# Binder mutations against a gammaproteobacterial glutathione S-transferase

The target is a glutathione S-transferase from Gammaproteobacteria.

Target sequence: MAIIYGVPASPYVRKVMLAHAFKQVNYELKVTMPGSEDEEFRQASPFGKVPGYRTDDGFSFCDSSVIIAYLEKTTTDHKLYPDNANQLAKALWIEEYADTKMMEATAALYYQRVIGPKFFEHQTDPERVKELIEKVIPQALNYIESQLTTSWVIDELFSIADLAVAANLINLFHADFDIDVNQWPKLSAYADRILELEIVQQQMGIETKMFS

Starting minibinder sequence: SEEEEEARAKLLAAAYLIKENTPDVIDGIIEDALAKGKSVEEVDAILQHMVDRLISILADLAITPEHEALVEEYAAIIRRFKAEGMAKFKRLKG

Co-folded model of the target and the binder:
């Protein structure tokens, strides 16, 4: 059984967990902090970043996108990477965008509405929350809205792009952000589809239990 | 036990979120303090209150001696963040 080293609150660990659930591949989650001195973790992740990964036969490595690409290579069903070159390029680009620019926006609101109140007493900033809700998050969502045509990022083909976007939407779900249907008609419907996925429901259950 | 494993997971999740966010929170406090001309003593008190609260949150999640050892490990990290922040404030204040 493969081992995922990390904390599910990390959007990168979340993405890898979602990928395993989507492919119906069993794994053990070994709750592991970034920078842990654990020998097995250090062998998997030499710079101490999460997630780390260990295959059933003892091969270890890290990086969320590398892990999912490996998983794709070792499975035959529930494909995450399109065969068509143009679709693949779009899926990988949207994954990169979601993992970087979108994540910066969604994690900032998650901090203000969830982390700050829970841990950092009176560190939420009403002016910052307003800026995030009115400017920063809309810019990120406007781009995703512009890339949606039908069911998923790549038309009717569920892909790695959808897992990466879902990892960000889970931050917004936790932060109780309203995706206004009048401003984002396609993304609002898309977010509902993402939330209804069994793998997403399972992931949110794990995270809610862990932070309750 | 299942209860002990659940508590460990909650403790580590809280520690993760604290560790990932505390340096930026300290930087914000320092920037505000510089703008308002606060003293070293005032900033030390603000950061110490935050440190004490964060450690208390982790301690409340510990139910075994092994969990208490984890709390002490993360407490040391949180105190280091404060020490680094104080050094930064003193340097920037002149």
């Amino acid at each position: 059984m493969a081992i995922i080293y990390g904390v599910p609150a990390s959007p990168y660990v979340r993405k890898v967990m979602l990928a395993h659930a989507f492919k119906q591949v069993n794994y053990e989650l070994k709750v592991t902090m970034p920078g842990s001195e654990d020998e097995e973790f250090r062998q998997a992740s030499p710079f101490g970043k999460v997630p780390g990964y260990r295959t059933d036969d003892g091969f270890s490595f890290c990086d969320s996108s590398v892990i999912i690409a490996y998983l794709e290579k070792t499975t035959t069903d529930h494909k995450l990477y399109p065969d068509n070159a143009n679709q693949l390029a779009k899926a990988l680009w949207i994954e990169e965008y979601a993992d970087t620019k979108m994540m910066e926006a969604t994690a900032a609101l998650y901090y203000q509405r969830v982390i700050g109140p829970k841990f950092f007493e009176h560190q939420t900033d009403p002016e910052r929350v307003k800026e995030l809700i009115e400017k920063v998050i809309p810019q990120a969502l406007n781009y995703i809205e512009s890339q949606l045509t039908t069911s998923w990022v790549i038309d009717e083909l569920f892909s790695i792009a959808d897992l990466a976007v879902a990892a960000n939407l889970i931050n917004l779900f936790h932060a109780d952000f309203d995706i206004d249907v009048n401003q984002w008609p396609k993304l609002s419907a898309y977010a509902d589809r993402i939330l209804e996925l069994e793998i997403v429901q399972q992931q949110m259950g794990i995270e809610t239990k862990m932070f309750s | 036990s299942e209860e002990e494993e659940e508590a460990r997971a909650k403790l580590l999740a809280a520690a993760y979120l604290i560790k990932e966010n505390t340096p930026d929170v300290i930087d914000g406090i320092i920037e505000d303090a510089l703008a308002k001309g606060k003293s070293v003593e005032e900033v030390d008190a603000i950061l110490q209150h935050m440190v004490d609260r964060l450690i208390s949150i982790l301690a409340d999640l510990a139910i075994t001696p092994e969990h208490e050892a984890l709390v002490e490990e993360y407490a040391a990290i949180i105190r280091r963040f404060k020490a680094e922040g104080m050094a930064k404030f003193k340097r920037l204040k002149g």

All structures and effects described here come from a structural model, so they are plausible predictions that no experiment has checked.

## Helix 3 and the two ends of helix 1

Step 1. What does F81R, in the binder's helix 3, do to the starting design?

Result: The modelled interface is essentially unchanged. Neither phenylalanine nor arginine keeps up a contact with the target here, which probably explains why so different a side chain matters so little. Elsewhere, binder R53 gains a hydrogen bond to the backbone of target K118, with no evident benefit. The starting sequence remains the working design, against which each variant is judged until one beats it.

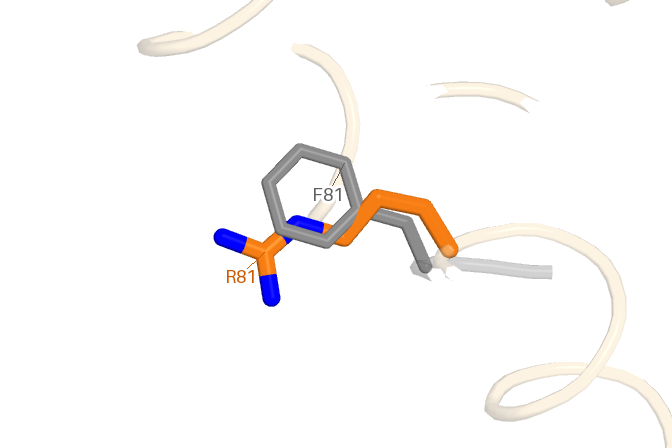
F81R has no target residue near enough to draw; in the close-ups, the old side chain is gray, the new one orange and the target's residues blue. These views use one predicted model apiece and draw its polar contacts as dashes; the text follows the consensus of the predictions, so the two can differ.

Step 2. How does the working design respond to V25I, late in helix 1?

Result: The modelled interface deteriorates sharply. Isoleucine lies against target Y111 and F120, just as valine does. Binder R53 again finds the backbone of target K118, and binder E6 loses touch with target K209. These shifts do not explain so large a drop, though the extra carbon may fit poorly beside the aromatic rings. V25 stays.

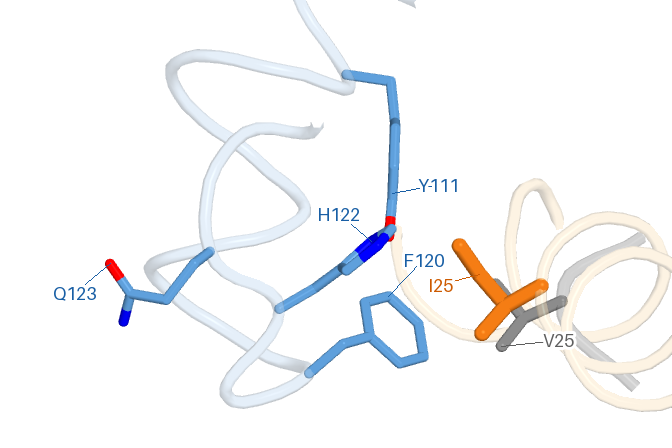
V25I with target Y111, F120, H122 and Q123.

Step 3. What follows from E6A, near the start of helix 1?

Result: The variant scores about level with the working design. Glutamate rests against target K209, whereas alanine makes no lasting contact. Since removing the side chain costs nothing apparent, this contact seems to contribute little. The mutation is not adopted.

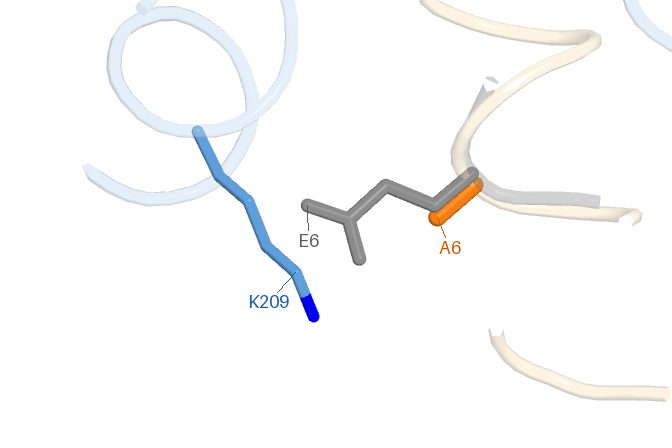
E6A with target K209.

## Helices 1 and 2 along the target's loops

Step 4. How does K10Y/I29L/R53N, spanning helices 1 and 2, compare?

Result: It scores below the working design. K10 lies against target M210; tyrosine keeps that contact, adds K209 and hydrogen-bonds to the K209 backbone. I29 only grazes target Q123, and leucine has no regular partner. R53 lies along target E121, while the shorter, neutral asparagine merely brushes E121 and F119. Elsewhere, binder E6 trades its packing with target K209 for a salt bridge, and binder A13 loses target M210.

Removing a positive side chain from beside a glutamate may outweigh the new polar bonds, but no single mutation can be blamed. All three are discarded.

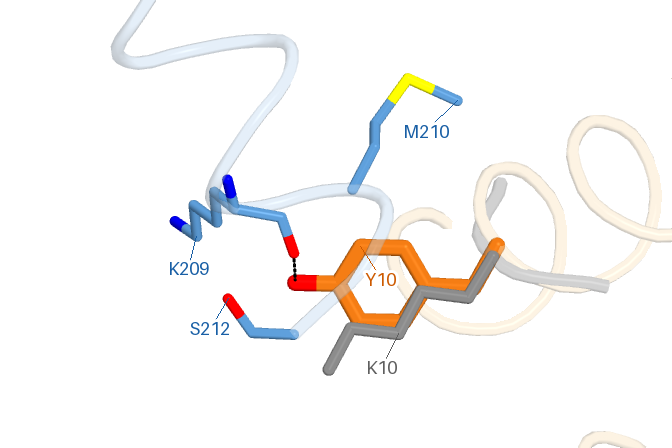
K10Y with target K209, M210 and S212.

Step 5. What is the effect of A15E, in the middle of helix 1?

Result: The modelled interface deteriorates. Both alanine and glutamate touch target M33, and binder H49 gains some packing with target E121. The likely difficulty is chemical: a methyl group suits methionine's nonpolar side chain, whereas a carboxylate placed there may give up water without finding a compensating partner. A15 is retained.

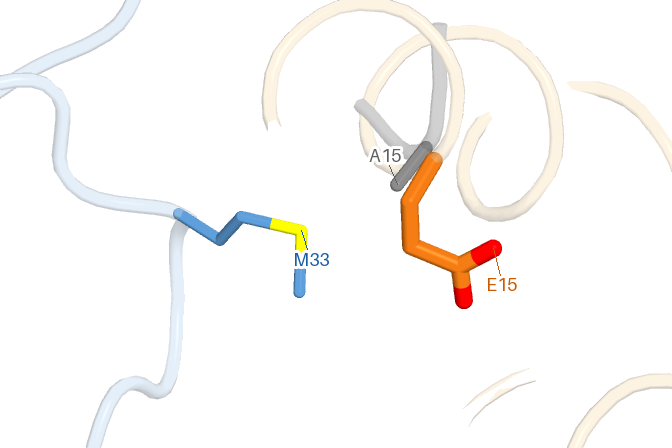
A15E with target M33.

Step 6. Where does H49R, in helix 2, leave the design?

Result: It scores about the same as the working design. Histidine hydrogen-bonds to target E121. Arginine could in principle form a salt bridge with that glutamate, yet it settles on no target residue. The original bond therefore looks dispensable, as polar bonds exposed to water often are. The working design keeps H49.

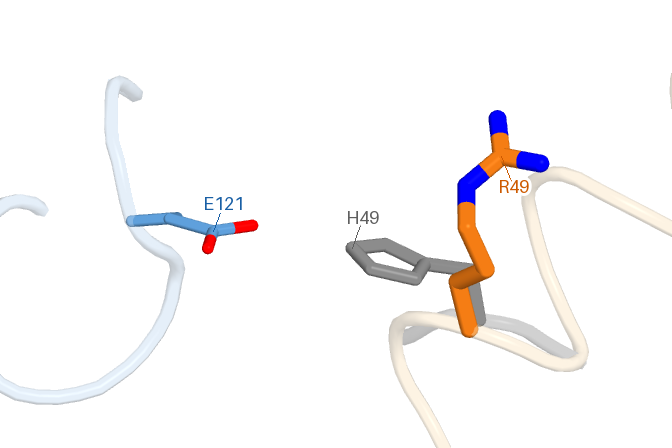
H49R with target E121.

## The middle of helix 1 and its neighbours

Step 7. What happens with Y16D, midway along helix 1?

Result: This variant scores far below the working design. Tyrosine spans target V7, A9, S10, M33 and P34, which lie in two loops. Aspartate still reaches V7, M33 and P34 but loses A9 and S10. It probably leaves part of the site empty while bringing a charge into largely nonpolar surroundings. Y16 stays.

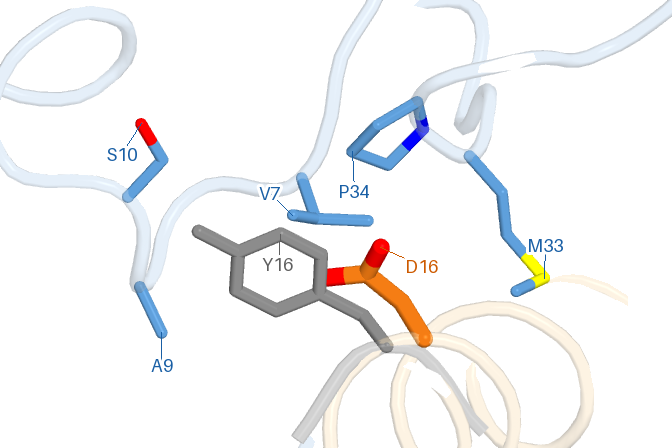
Y16D with target V7, A9, S10, M33 and P34.

Step 8. How does A14M, also in helix 1, fare?

Result: The modelled interface holds steady. Alanine touches only target F119, and the longer methionine extends to K118 and F211 as well. There is evidently room for a larger side chain, but wider contact alone brings no gain, perhaps because holding a flexible methionine in place has its own cost. It is not carried forward.

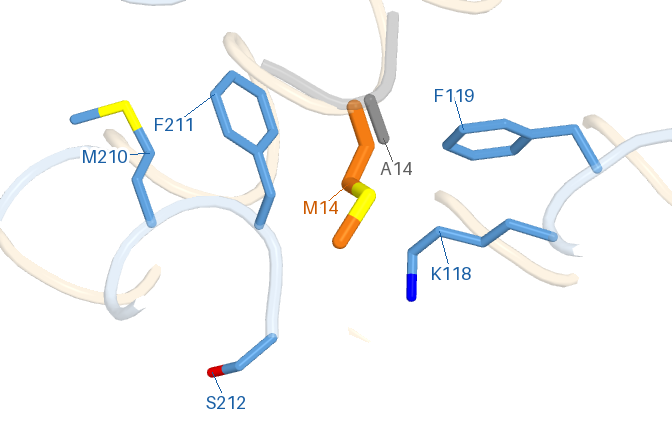
A14M with target K118, F119, M210, F211 and S212.

Step 9. What comes of E6K/K10D/L17K, all in helix 1?

Result: The modelled interface deteriorates severely. The binder can no longer be placed reliably, so the new contacts are unknown. In the working design, E6 meets target K209, K10 meets M210, and L17 nestles among I115, F119 and F211.

Lysine in that hydrophobic cluster is a natural suspect, because burying a charge is costly. However, the charges at binder positions 6 and 10 are also reversed, and the effects cannot be separated. None of the three is kept.

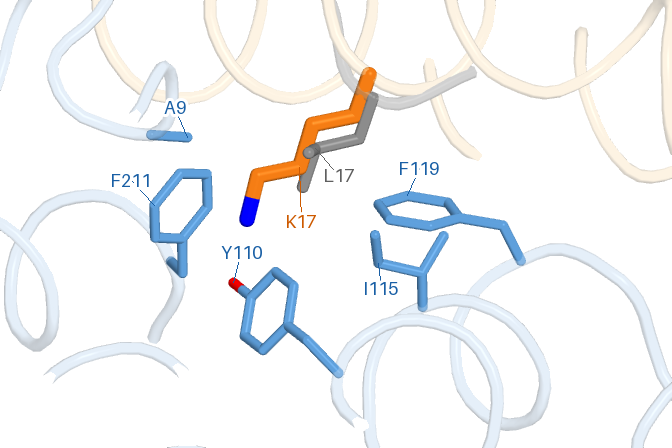
L17K, with the variant laid onto the earlier design's pose, beside target A9, Y110, I115, F119 and F211.

Step 10. What does Y16R do in helix 1?

Result: The variant falls far below the working design. The model finds no dependable placement for it, so nothing can be said about what arginine touches in place of tyrosine's partners, target V7, A9, S10, M33 and P34. Arginine is long, so a lack of reach is unlikely to be the whole problem. Taken with Y16D, this suggests that the site prefers an uncharged ring to a charge of either sign. Tyrosine remains.

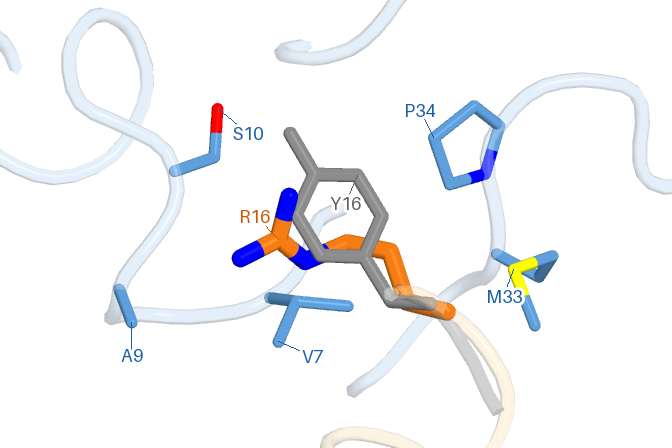
Y16R with target V7, A9, S10, M33 and P34.

Step 11. How does the design respond to A14H in helix 1?

Result: The modelled interface improves. Histidine keeps alanine's contact with target F119 and adds K118 and F211. Elsewhere, binder E6 switches from packing to a salt bridge with target K209, binder A9 meets target V31, and binder R53 hydrogen-bonds to the backbone of target K118. Binder Y16 loses touch with target S10.

Methionine reaches the same residues in step 8 without a gain, so the contacts alone do not explain the difference. A flat, less flexible ring with polar nitrogens may better suit a spot bordered by phenylalanines and a lysine. A14H enters the working design.

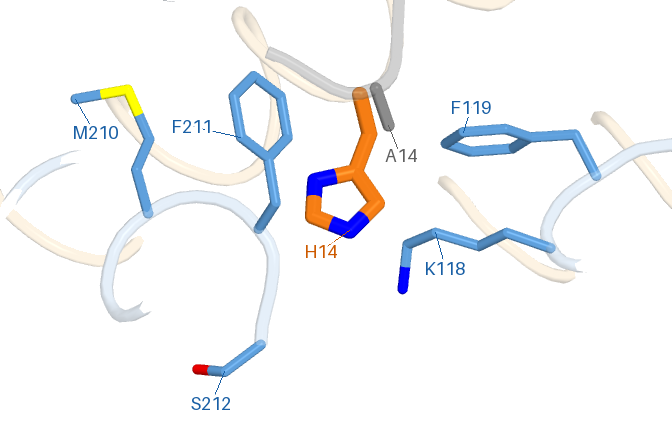
A14H with target K118, F119, M210, F211 and S212.

## Helices 1 and 2 across the binding face

Step 12. What does E6L/K19I/L54N, in helices 1 and 2, do on top of A14H?

Result: The variant scores above the working design. L6 gives up the salt bridge to target K209 and only skims K209 and S212. I19 keeps lysine's contact with target M33 and also lies against P34, a nonpolar pair well matched to isoleucine. N54 loses leucine's contact with target F120, but stays against F119 and hydrogen-bonds to its backbone. An amide can satisfy an exposed backbone group in a loop, which leucine cannot do.

Around these sites, binder H14 gains a hydrogen bond to target K118, and binder L12 and A15 gain contact with target M33. Binder A9, K10 and A13 lose target V31, M210 and F211, respectively. The credit belongs to the combination, and all three mutations are carried forward.

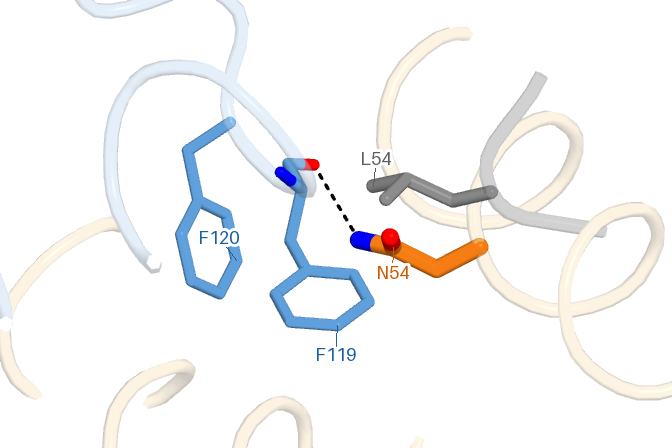
L54N with target F119 and F120.

Step 13. What is the effect of I26L, late in helix 1?

Result: The modelled interface deteriorates markedly. Neither side chain has a persistent target contact, so the effect is presumably indirect. Binder N54 loses its hydrogen bond to the target F119 backbone, and binder I77 loses target S36. Binder A13 regains target F211, and binder R80 moves away from the like charge of target R42.

Moving the side chain's branch point may alter how the binder's helices fit together, shifting residues that do face the target. The working design keeps I26.

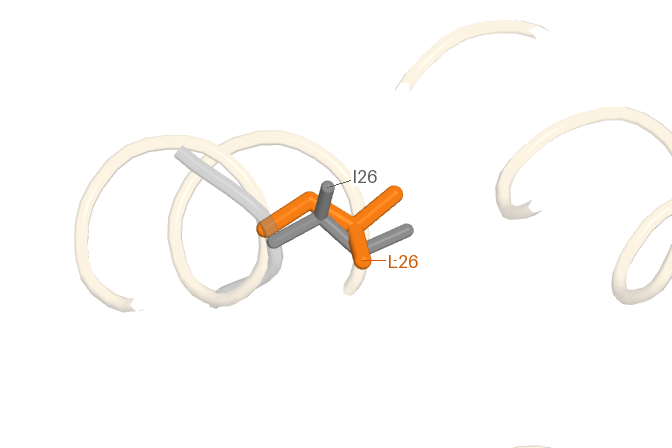
I26L, with the old binder laid onto the new pose and no target residue near enough to draw.

Step 14. What follows from A13G, in the middle of helix 1?

Result: The modelled interface improves. Alanine rests against target M210, whereas glycine scarcely reaches it. Instead, binder L12 picks up M210 and binder K10 meets target S212. Glycine usually makes a helix less stable, but removing the methyl group may let this one settle more comfortably against the end of the target chain. A13G joins the working design.

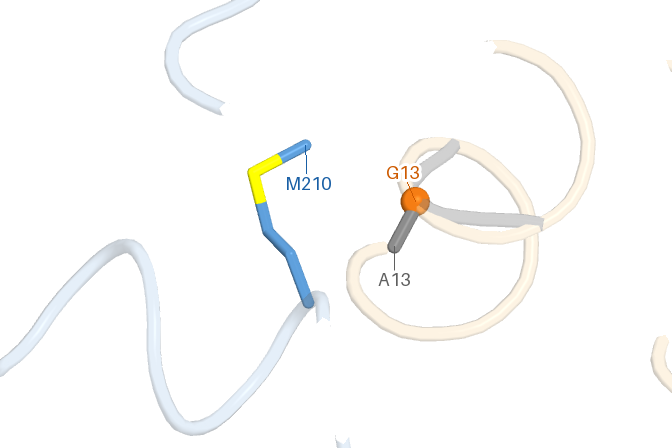
A13G with target M210.

Step 15. How does Y16N, in helix 1, fare in this background?

Result: It scores far below the working design. Like aspartate, asparagine retains target V7, M33 and P34 but loses target A9 and S10, both of which tyrosine contacts in the working design. Binder H14 loses its hydrogen bond to target K118 while touching F211, and binder L12 loses target M210. Binder A9 shifts from target K209 to V31, and binder K10 regains target M210.

Asparagine is neutral, so charge cannot be the only issue at position 16. All three replacements are consistent with a need for tyrosine's broad aromatic surface, and Y16 stays.

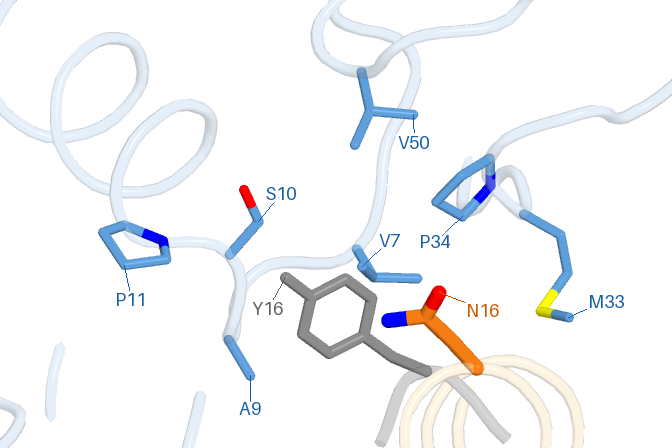
Y16N with target V7, A9, S10, P11, M33, P34 and V50.

## What the target wants from a binder

The best design overall carries E6L/A13G/A14H/K19I/L54N. It scores far above the start, and its interface is predicted with confidence.

Final sequence: SEEEELARAKLLGHAYLIIENTPDVIDGIIEDALAKGKSVEEVDAILQHMVDRNISILADLAITPEHEALVEEYAAIIRRFKAEGMAKFKRLKG

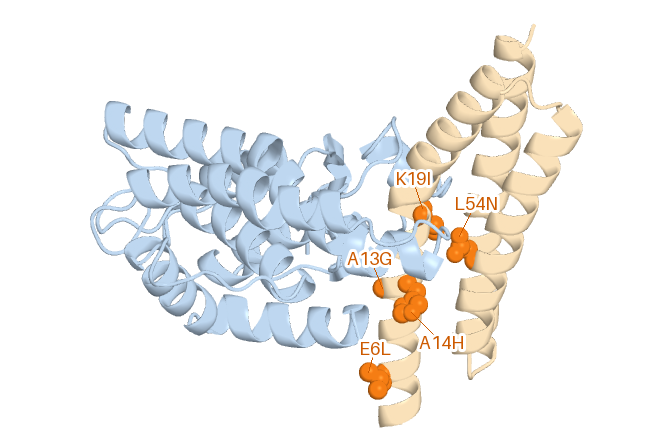
The whole final complex, with the target pale blue, the binder pale orange and the side chains that differ from the start shown as orange spheres.

The predictions favor a largely nonpolar helix 1 that bridges two patches of the target. On one side, binder Y16 spreads its ring across target V7, A9, S10, M33 and P34, while binder L12, A15, I19 and Y74 surround M33. On the other, binder L17 sits among target Y110, I115, F119 and F211. Binder I18, V25, M50 and I57 add hydrophobic cover over target F119 and F120.

Around this core, the model prefers glycine to alanine at binder position 13, and histidine at 14, beside target K118. Binder R53 and N54 offer hydrogen bonds to the backbone of the target's K118–F119 stretch, although N54, like L6 and I19, is supported only as part of a combination. In helix 3, binder R80 forms a salt bridge with target E37, but its value is untested. Positions 6, 49 and 81 tolerate the single changes tried.

The predictions disfavor charged or small polar residues at position 16, glutamate at 15 and, less certainly, lysine at 17. They also disfavor the seemingly mild V25I and I26L, so exact side-chain shape appears to matter even where a residue does not touch the target.